What a minibinder needs to hold ribosomal protein bS20c

The target is small ribosomal subunit protein bS20c from Ochrophyta, and the binder is a 90-residue minibinder.

Target sequence: MANNKSAVKRIKINERNRLVNRTYKGNVKSIIKVYLDNLKTYELSKTDENKNKVDESLKLAYSRIDKATKRNVFHKNKAARKKSQLANYLKMI

Starting binder sequence: EPPFDYSEEESREAAKRLSEGSDEIGADFAIEYYGSNSNLDDDELEDATDAVLDSSKEERLKNKKKLKKLAEEKGEKEFAKVLEVLIEAQ

Co-folded model of the target and the binder:
């Protein structure tokens, strides 16, 4: 009757891993939203200040994606695709 | 200047994938923008949005239709309407 303790431990580890994944994904998602909002603002008003906000948030997004990739939240290929998508949105405008 | 933190090969491969859907860059921006407002707390919507954004050209329309239905089911009316416009343009 000793296997219930092992099963409970695995459930707790899986729950912790889900929370960590959700947190890293949420951080990436939040900075991407900020970047897309900054892009929209820059498209409407192409000032140096608005361009700086775009550039700063893009750098933060890349950093957050890299951190999530190191934690195995994102596969390396998905991280590369996401970075390229974000860069191309800026090139579009 | 944009930041380039990944290898030149990764950059070329990513640009190649996006240029295959060059008419779709604006559509992808709209999906990502309106999806980011809609699926902040919804893993199912997030996964379906990523499926569209990562789709080959052959699968993209099918996945957009699936995402639109899912958005409607979840009450994300603005996202669903944007998707309807994008589907009709294709």
């Amino acid at each position: 009757m000793a296997n219930n303790k092992s099963a409970v431990k695995r459930i707790k580890i899986n729950e912790r891993n889900r929370l960590v994944n959700r947190t890293y994904k949420g951080n990436v998602k939040s900075i991407i939203k900020v970047y897309l909002d900054n892009l929209k603002t820059y498209e409407l008003s192409k000032t140096d200040e608005n361009k700086n906000k775009v550039d700063e948030s893009l750098k933060l997004a890349y950093s957050r994606i890299d951190k999530a990739t190191k934690r195995n939240v994102f596969h390396k290929n998905k991280a590369a695709r996401k970075k390229s998508q974000l860069a191309n949105y800026l090139k579009m405008i | 200047e944009p930041p380039f933190d990944y290898s030149e090969e990764e950059s070329r491969e990513a640009a190649k994938r996006l240029s295959e859907g060059s008419d779709e860059i604006g559509a992808d921006f709209a999906i990502e923008y309106y999806g980011s407002n809609s699926n902040l707390d919804d893993d199912e919507l997030e996964d379906a949005t990523d499926a569209v954004l990562d789709s080959s050209k052959e699968e993209r329309l099918k996945n957009k239709k699936k995402l639109k239905k899912l958005a409607e089911e979840k009450g994300e009316k603005e996202f669903a309407k944007v998707l309807e416009v994008l589907i009709e343009a294709q």

Everything that follows, structures and outcomes alike, is computed rather than measured: a model predicts how well each design binds, and no experiment has checked it.

Tell me whether Leu18Val + Ile25Leu + Asn39Phe leaves the binder holding the target better or worse than the starting design, which is our first reference. Worse, by prediction, so the starting design remains the reference. In it, Ile25 on the binder's second helix packs against the target's Asn88, Tyr89 and Met92, and the backbone of Asn39, on the same helix, hydrogen-bonds to the target's Lys29. Leu18, on the first helix, has no steady contact with the target. The mutant's pose is too uncertain to show what replaces these contacts. One plausible cost is the bulky, greasy Phe39 in place of a small polar residue beside a lysine, but the three edits can't be separated.

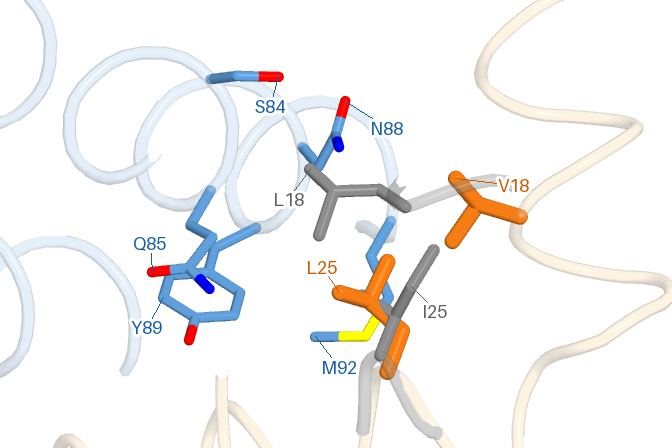
Close-up of Ile25Leu and Leu18Val, with the old side chains in gray, the new ones in orange and the target's Ser84, Gln85, Asn88, Tyr89 and Met92 in blue. Here and below, any dashes link polar atoms that lie close in one sampled model; only those that persist from model to model count as bonds in the text.

Does the Tyr6Phe + Arg17Lys + Ile25Gly mutant still hold onto the target as well as before? No, it is predicted to hold on less well, and the reference is unchanged. Tyr6 and Arg17 sit on the first helix without steady target contacts. Ile25 is the edited residue that does touch the target, at Asn88, Tyr89 and Met92. Glycine has no side chain to fill that place, so lost greasy packing probably contributes. The model gives no trustworthy pose for the mutant, so this remains an inference.

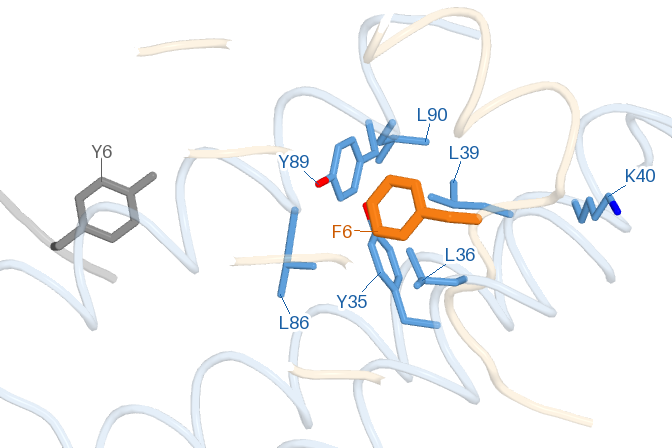
Close-up of Tyr6Phe, the mutant laid onto the earlier design's pose, with the target's Tyr35, Leu36, Leu39, Lys40, Leu86, Tyr89 and Leu90.

Would Ser11Ala + Glu32Gln + Ser38Ala disrupt binding to the target? No, it is predicted to enhance binding by a large margin, and all three edits enter the reference. Ser11 and Ser38 touch nothing on the target before or after. Glu32, on the second helix, packs on the target's Ile32, Leu36 and Tyr89, hydrogen-bonds to Tyr89 and forms a salt bridge with Lys82. Gln32 gives up that salt bridge and the Ile32 contact but keeps the packing on Leu36 and Tyr89 and the hydrogen bond. Perhaps a neutral polar side chain sits more easily against those largely greasy neighbors. The whole pose also shifts, and the binder's Asp43 gains a salt bridge with the target's Lys29, so the gain can't be pinned on Gln32 alone.

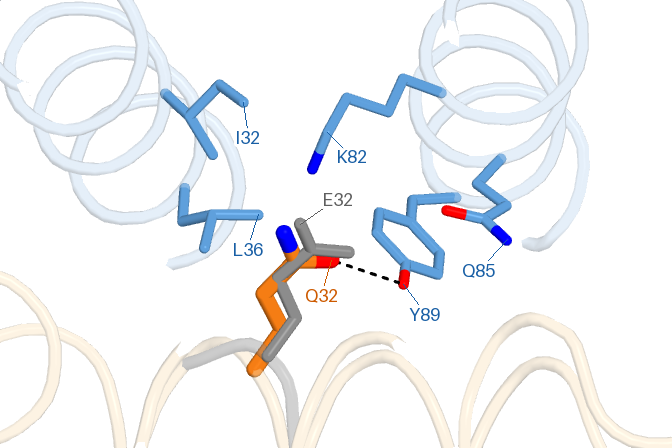
Close-up of Glu32Gln with the target's Ile32, Leu36, Lys82, Gln85 and Tyr89.

After Glu10Asp + Arg17Lys + Ser22Gly, how well does this binder bind? Probably better than before, so these edits too are carried forward. On the first helix, Glu10 merely packs against the target's Lys40, whereas the shorter Asp10 forms a salt bridge with it. Arg17 has a salt bridge with the target's Glu43, and Lys17 loses it. Residue 22 lies in a loop and has no steady target contact either way. The new pairing of opposite charges at Lys40 may outweigh the one lost at Glu43, though no mutant tests either edit alone.

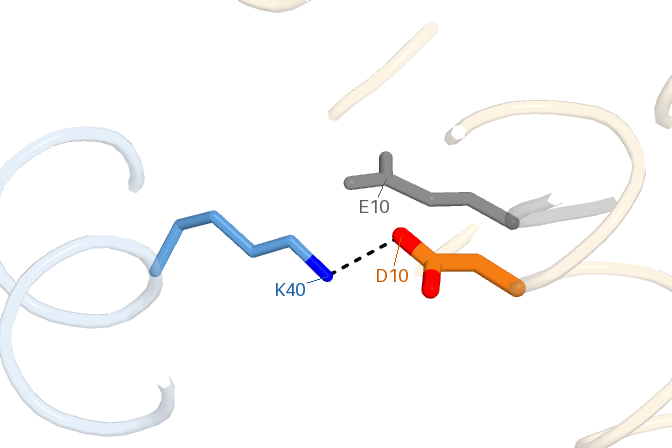
Close-up of Glu10Asp, the old binder laid onto the new pose, with the target's Lys40.

Would Phe29Val + Gln32Ile + Asp50Trp be considered an affinity-maturing change? No, it is predicted to erode affinity severely, and the reference stays. In the reference, Phe29 packs on the target's Leu36, Leu39, Tyr89 and Met92, Gln32 packs on Leu36 and hydrogen-bonds to Tyr89, and Asp50, on the third helix, forms salt bridges with Lys78 and Lys82. The mutant is modelled in a different place. There Val29 packs on Leu19, Ile32 on Leu19, Val20 and Thr23, and Trp50 on Val20 and Arg71, with a hydrogen bond to Tyr24. Together the edits remove an aromatic ring, a polar group and a negative charge, which probably leaves the original site with too little to hold the binder.

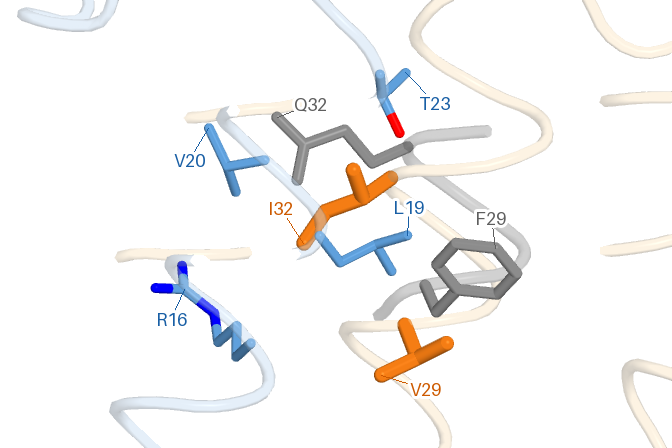
Close-up of Phe29Val and Gln32Ile, the old binder laid onto the new pose, with the target's Arg16, Leu19, Val20 and Thr23.

Tell me whether Gln32Lys + Tyr33Glu + Asn39Phe leaves the binder holding the target better or worse than the reference. Far worse, by prediction, so nothing is carried forward. Gln32 supplies packing on the target's Leu36 and a hydrogen bond to Tyr89. Its neighbor Tyr33 packs on Leu36, Asp37 and Lys40, and the backbone of Asn39 hydrogen-bonds to Lys29. The mutant has no reliable pose. Lys32 would bring a positive charge to a region that already holds the target's Lys82, and Glu33 would put a negative one near Asp37, so like charges may repel at both positions.

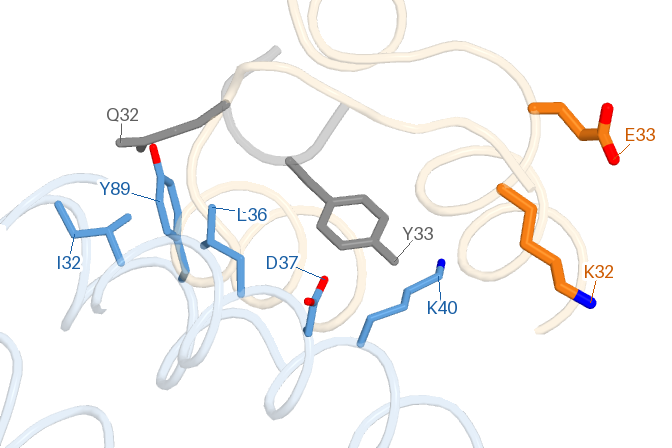
Close-up of Tyr33Glu and Gln32Lys, the mutant laid onto the earlier design's pose, with the target's Ile32, Leu36, Asp37, Lys40 and Tyr89.

Does the Phe29Leu + Asn37Gly + Glu46Arg mutant still hold onto the target as well as before? No, the prediction is much weaker binding, and the reference stands. Phe29 covers the target's Leu36, Leu39, Tyr89 and Met92. Asn37 packs on and hydrogen-bonds to Lys33, while Glu46, on the third helix, packs on Lys29 and forms a salt bridge with Lys82. The new contacts can't be read with confidence. Reversing the charge at 46 beside two lysines is the likeliest source of trouble, but the other two edits also strip away side-chain contacts.

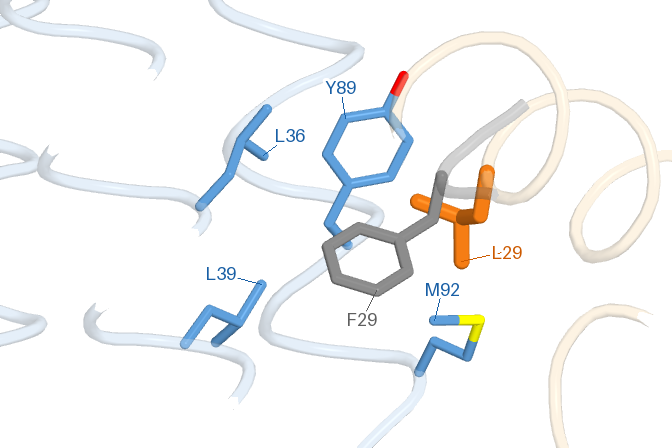
Close-up of Phe29Leu, the mutant laid onto the earlier design's pose, with the target's Leu36, Leu39, Tyr89 and Met92.

Would Ile25Tyr + Tyr33Gln + Asp50Tyr disrupt binding to the target? Yes, binding is predicted to be badly disrupted, and the reference is kept. Ile25 packs on the target's Asn88, Tyr89 and Met92, Tyr33 on Leu36, Asp37 and Lys40, and Asp50 pairs with Lys78 and Lys82. No dependable pose emerges for the mutant. Tyr50 can't carry the negative charge that faced two lysines, a probable loss, though the share due to each edit is unknown.

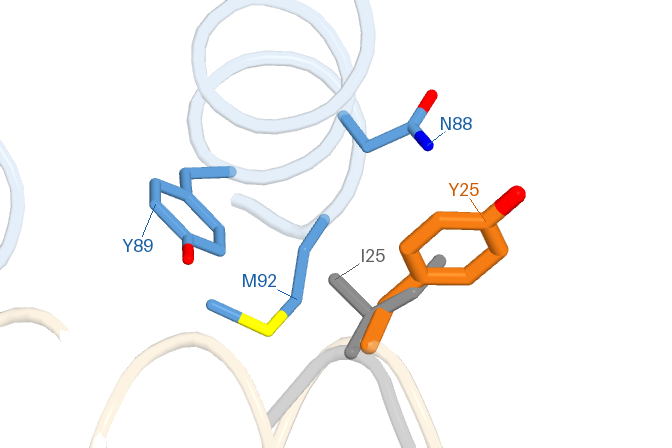
Close-up of Ile25Tyr, the mutant laid onto the earlier design's pose, with the target's Asn88, Tyr89 and Met92.

After Gly26Phe + Asp28Glu + Phe29Tyr, how well does this binder bind? Probably much less well than before, so the reference doesn't change. This pose can be read, and much of it survives. Gly26 only grazes the target's Met92, while Phe26 packs on it. Glu28 packs on Tyr89 just as Asp28 does. Tyr29 keeps Leu36, Leu39 and Tyr89 but loses Met92, and the binder's Leu40 loses its packing on Lys33. The added hydroxyl of Tyr29 may suit this greasy patch poorly, yet such modest contact changes don't fully explain so large a predicted drop.

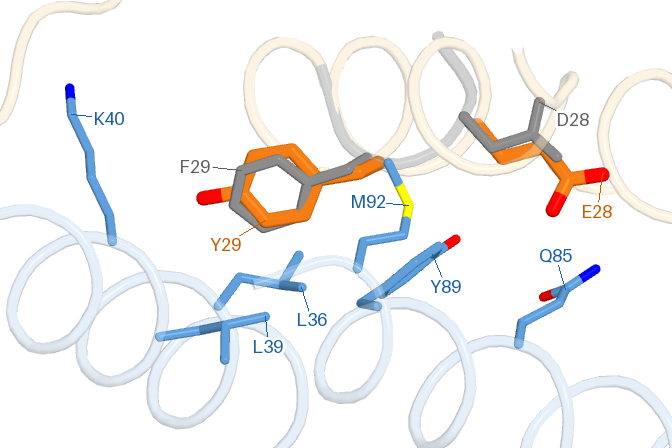
Close-up of Phe29Tyr and Asp28Glu with the target's Leu36, Leu39, Lys40, Gln85, Tyr89 and Met92.

Would Asp10Asn + Phe29Leu + Ser36Asp be considered an affinity-maturing change? No, affinity is predicted to fall sharply, and the reference remains. Asp10 has its salt bridge with the target's Lys40, Phe29 packs on Leu36, Leu39, Tyr89 and Met92, and Ser36, on the second helix, packs on Lys33. The mutant's own contacts are uncertain. Asn10 is neutral and can't form that salt bridge, and Leu29 lacks an aromatic ring, so either could contribute. An added acid at 36, close to a lysine, evidently doesn't rescue the combination.

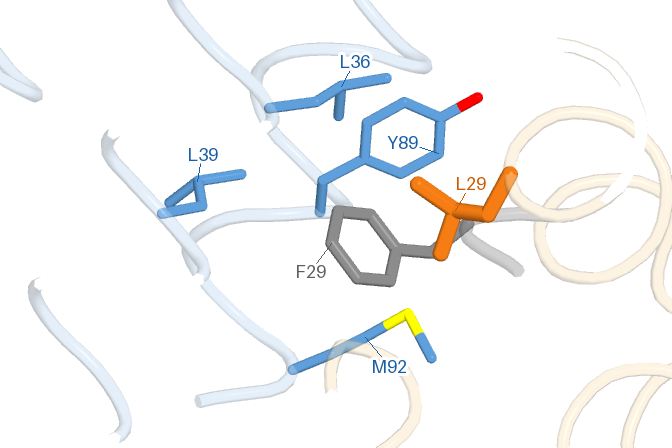
Close-up of Phe29Leu with the target's Leu36, Leu39, Tyr89 and Met92.

Tell me whether Tyr33Arg + Tyr34Phe + Leu53Ile leaves the binder holding the target better or worse than the reference. Far worse, the model predicts, and the reference is untouched. Tyr33 packs on the target's Leu36, Asp37 and Lys40, and Tyr34 makes only slight contact with Lys40. Leu53, on the third helix, contributes a hydrogen bond from its backbone to Gln85. With no settled pose to compare, the contacts can't assign blame. Arg33 could attract Asp37 but would also set a positive charge near Lys40, and it gives up the aromatic ring.

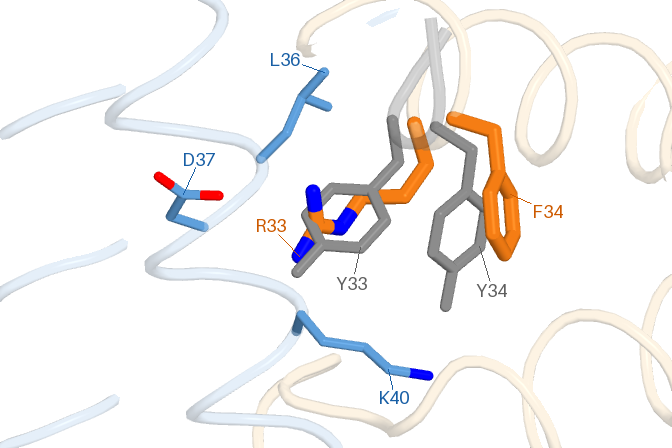
Close-up of Tyr33Arg and Tyr34Phe, the mutant laid onto the earlier design's pose, with the target's Leu36, Asp37 and Lys40.

Does the Asp10His + Asp43Leu + Glu46Ala mutant still hold onto the target as well as before? No, its predicted hold is far weaker, and the reference carries on. Here the pose is readable. His10 packs on the target's Lys40 without the salt bridge. Asp43, on the third helix, pairs with Arg22 and Lys29, but Leu43 only packs on Lys25. Ala46 still packs on Lys29 yet loses the salt bridge with Lys82. The second helix gains a little: a backbone hydrogen bond from Asp28 to Tyr89, and packing by Gln32 on Ile32 and Tyr89. Those gains probably can't repay the loss of three acidic side chains facing a basic surface.

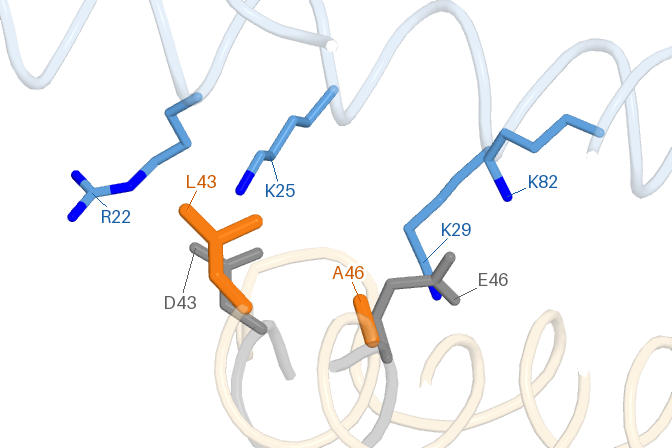
Close-up of Asp43Leu and Glu46Ala with the target's Arg22, Lys25, Lys29 and Lys82.

Would Leu40Val + Glu46Val + Leu53Val disrupt binding to the target? Yes, severely, according to the prediction, so the reference holds. Leu40, near the end of the second helix, packs on the target's Lys29 and Lys33. Glu46 packs on Lys29 and pairs with Lys82, and the backbone of Leu53 hydrogen-bonds to Gln85. The mutant's pose can't be trusted. Val46 has no charge to offer Lys82, which likely hurts, while the smaller Val40 may cover less of its lysines.

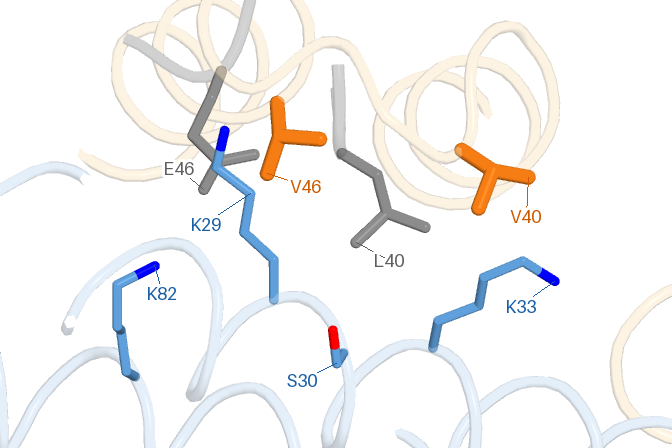
Close-up of Leu40Val and Glu46Val, the mutant laid onto the earlier design's pose, with the target's Lys29, Ser30, Lys33 and Lys82.

After Phe29Trp + Tyr33Val + Asp50Met, how well does this binder bind? Probably far less well than before, and the reference is retained. Phe29 lies over the target's Leu36, Leu39, Tyr89 and Met92, Tyr33 over Leu36, Asp37 and Lys40, and Asp50 pairs with Lys78 and Lys82. The mutant yields no clear pose. Trp29 stays aromatic but is larger, and may not fit where Phe29 does. Val33 loses a ring and Met50 a charge, so the fault could lie with any of them.

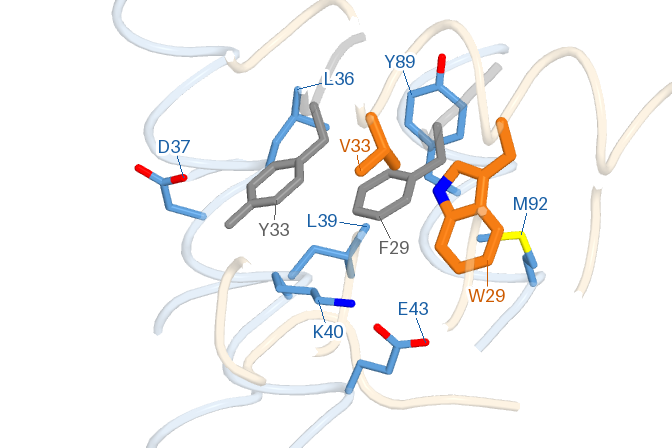
Close-up of Phe29Trp and Tyr33Val, the mutant laid onto the earlier design's pose, with the target's Leu36, Asp37, Leu39, Lys40, Glu43, Tyr89 and Met92.

Would Gly26Pro + Tyr33Ala + Leu40Met be considered an affinity-maturing change? No, it is predicted to erode affinity heavily, and the reference stays put. Gly26 makes little contact with the target's Met92, Tyr33 packs on Leu36, Asp37 and Lys40, and Leu40 packs on Lys29 and Lys33. The resulting contacts are unclear. Proline tends to disturb a helix, and residue 26 sits on the helix that carries much of the interface, so that edit may do harm without touching the target. Ala33 also removes most of a side chain that does touch it.

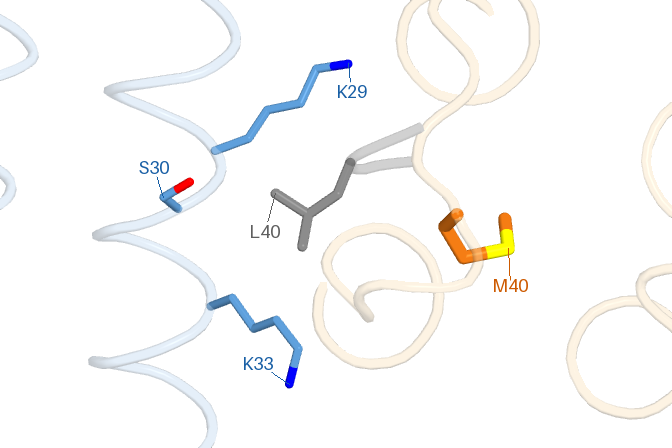
Close-up of Leu40Met, the mutant laid onto the earlier design's pose, with the target's Lys29, Ser30 and Lys33.

Tell me whether Asp28Arg + Ala51Glu + Lys81Leu leaves the binder holding the target better or worse than the reference. Far worse, by prediction, and none of the edits is kept. Asp28 packs on the target's Tyr89, and Arg28 packs on both Tyr89 and Met92, so contact there actually grows. Residues 51 and 81, on the third and fifth helices, have no steady target contact in either design. But the pose shifts, and the binder's Asp10 loses its salt bridge with Lys40. A positive charge at 28 may be unwelcome on such a basic target, though the contacts alone don't account for the size of the drop.

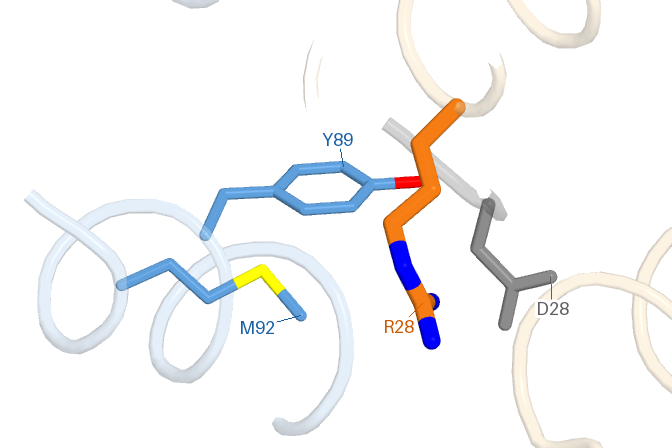
Close-up of Asp28Arg with the target's Tyr89 and Met92.

The best design overall is therefore the reference that came out of the Glu10Asp + Arg17Lys + Ser22Gly mutant. It carries those three edits plus Ser11Ala, Glu32Gln and Ser38Ala, and is predicted to bind far better than the starting design.

Final binder sequence: EPPFDYSEEDAREAAKKLSEGGDEIGADFAIQYYGSNANLDDDELEDATDAVLDSSKEERLKNKKKLKKLAEEKGEKEFAKVLEVLIEAQ

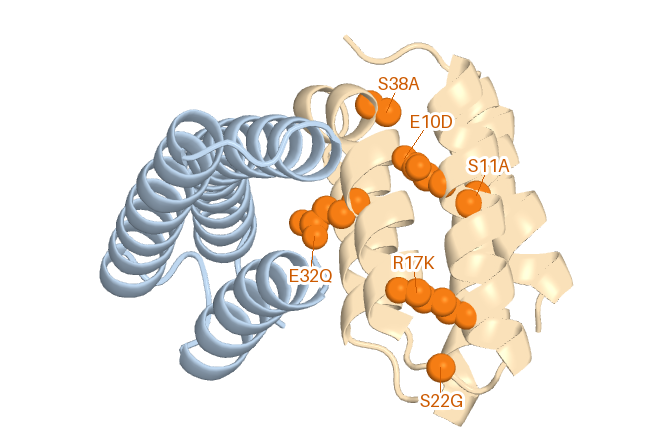
The whole final complex, with the target in pale blue, the binder in pale orange and the side chains that differ from the start as orange spheres.

What does this target want from a binder? The predictions favor a second helix with a greasy, aromatic face. Ile25 and Phe29 cover the target's Leu36, Leu39, Tyr89 and Met92, and Tyr33 reaches Leu36, Asp37 and Lys40. Every replacement tried at these three positions belongs to a losing mutant, including close relatives such as Leu25 and Tyr29, so they are best left alone. At 32, neutral, polar Gln looks preferable to Glu, Lys or Ile.

Around that face, the target's lysines and arginines call for acids: Asp10 for Lys40, Asp43 for Arg22 and Lys29, Glu46 for Lys82, and Asp50 for Lys78 and Lys82. Asp47 and Asp54 make similar salt bridges, with Lys25 and Arg81, but were never varied. Avoid neutral, greasy or positive replacements at the acidic positions, a large aromatic at Asn39, and proline at 26. These cautions come from edits made in groups, so they are sound defaults for the next design rather than proven rules for any single residue.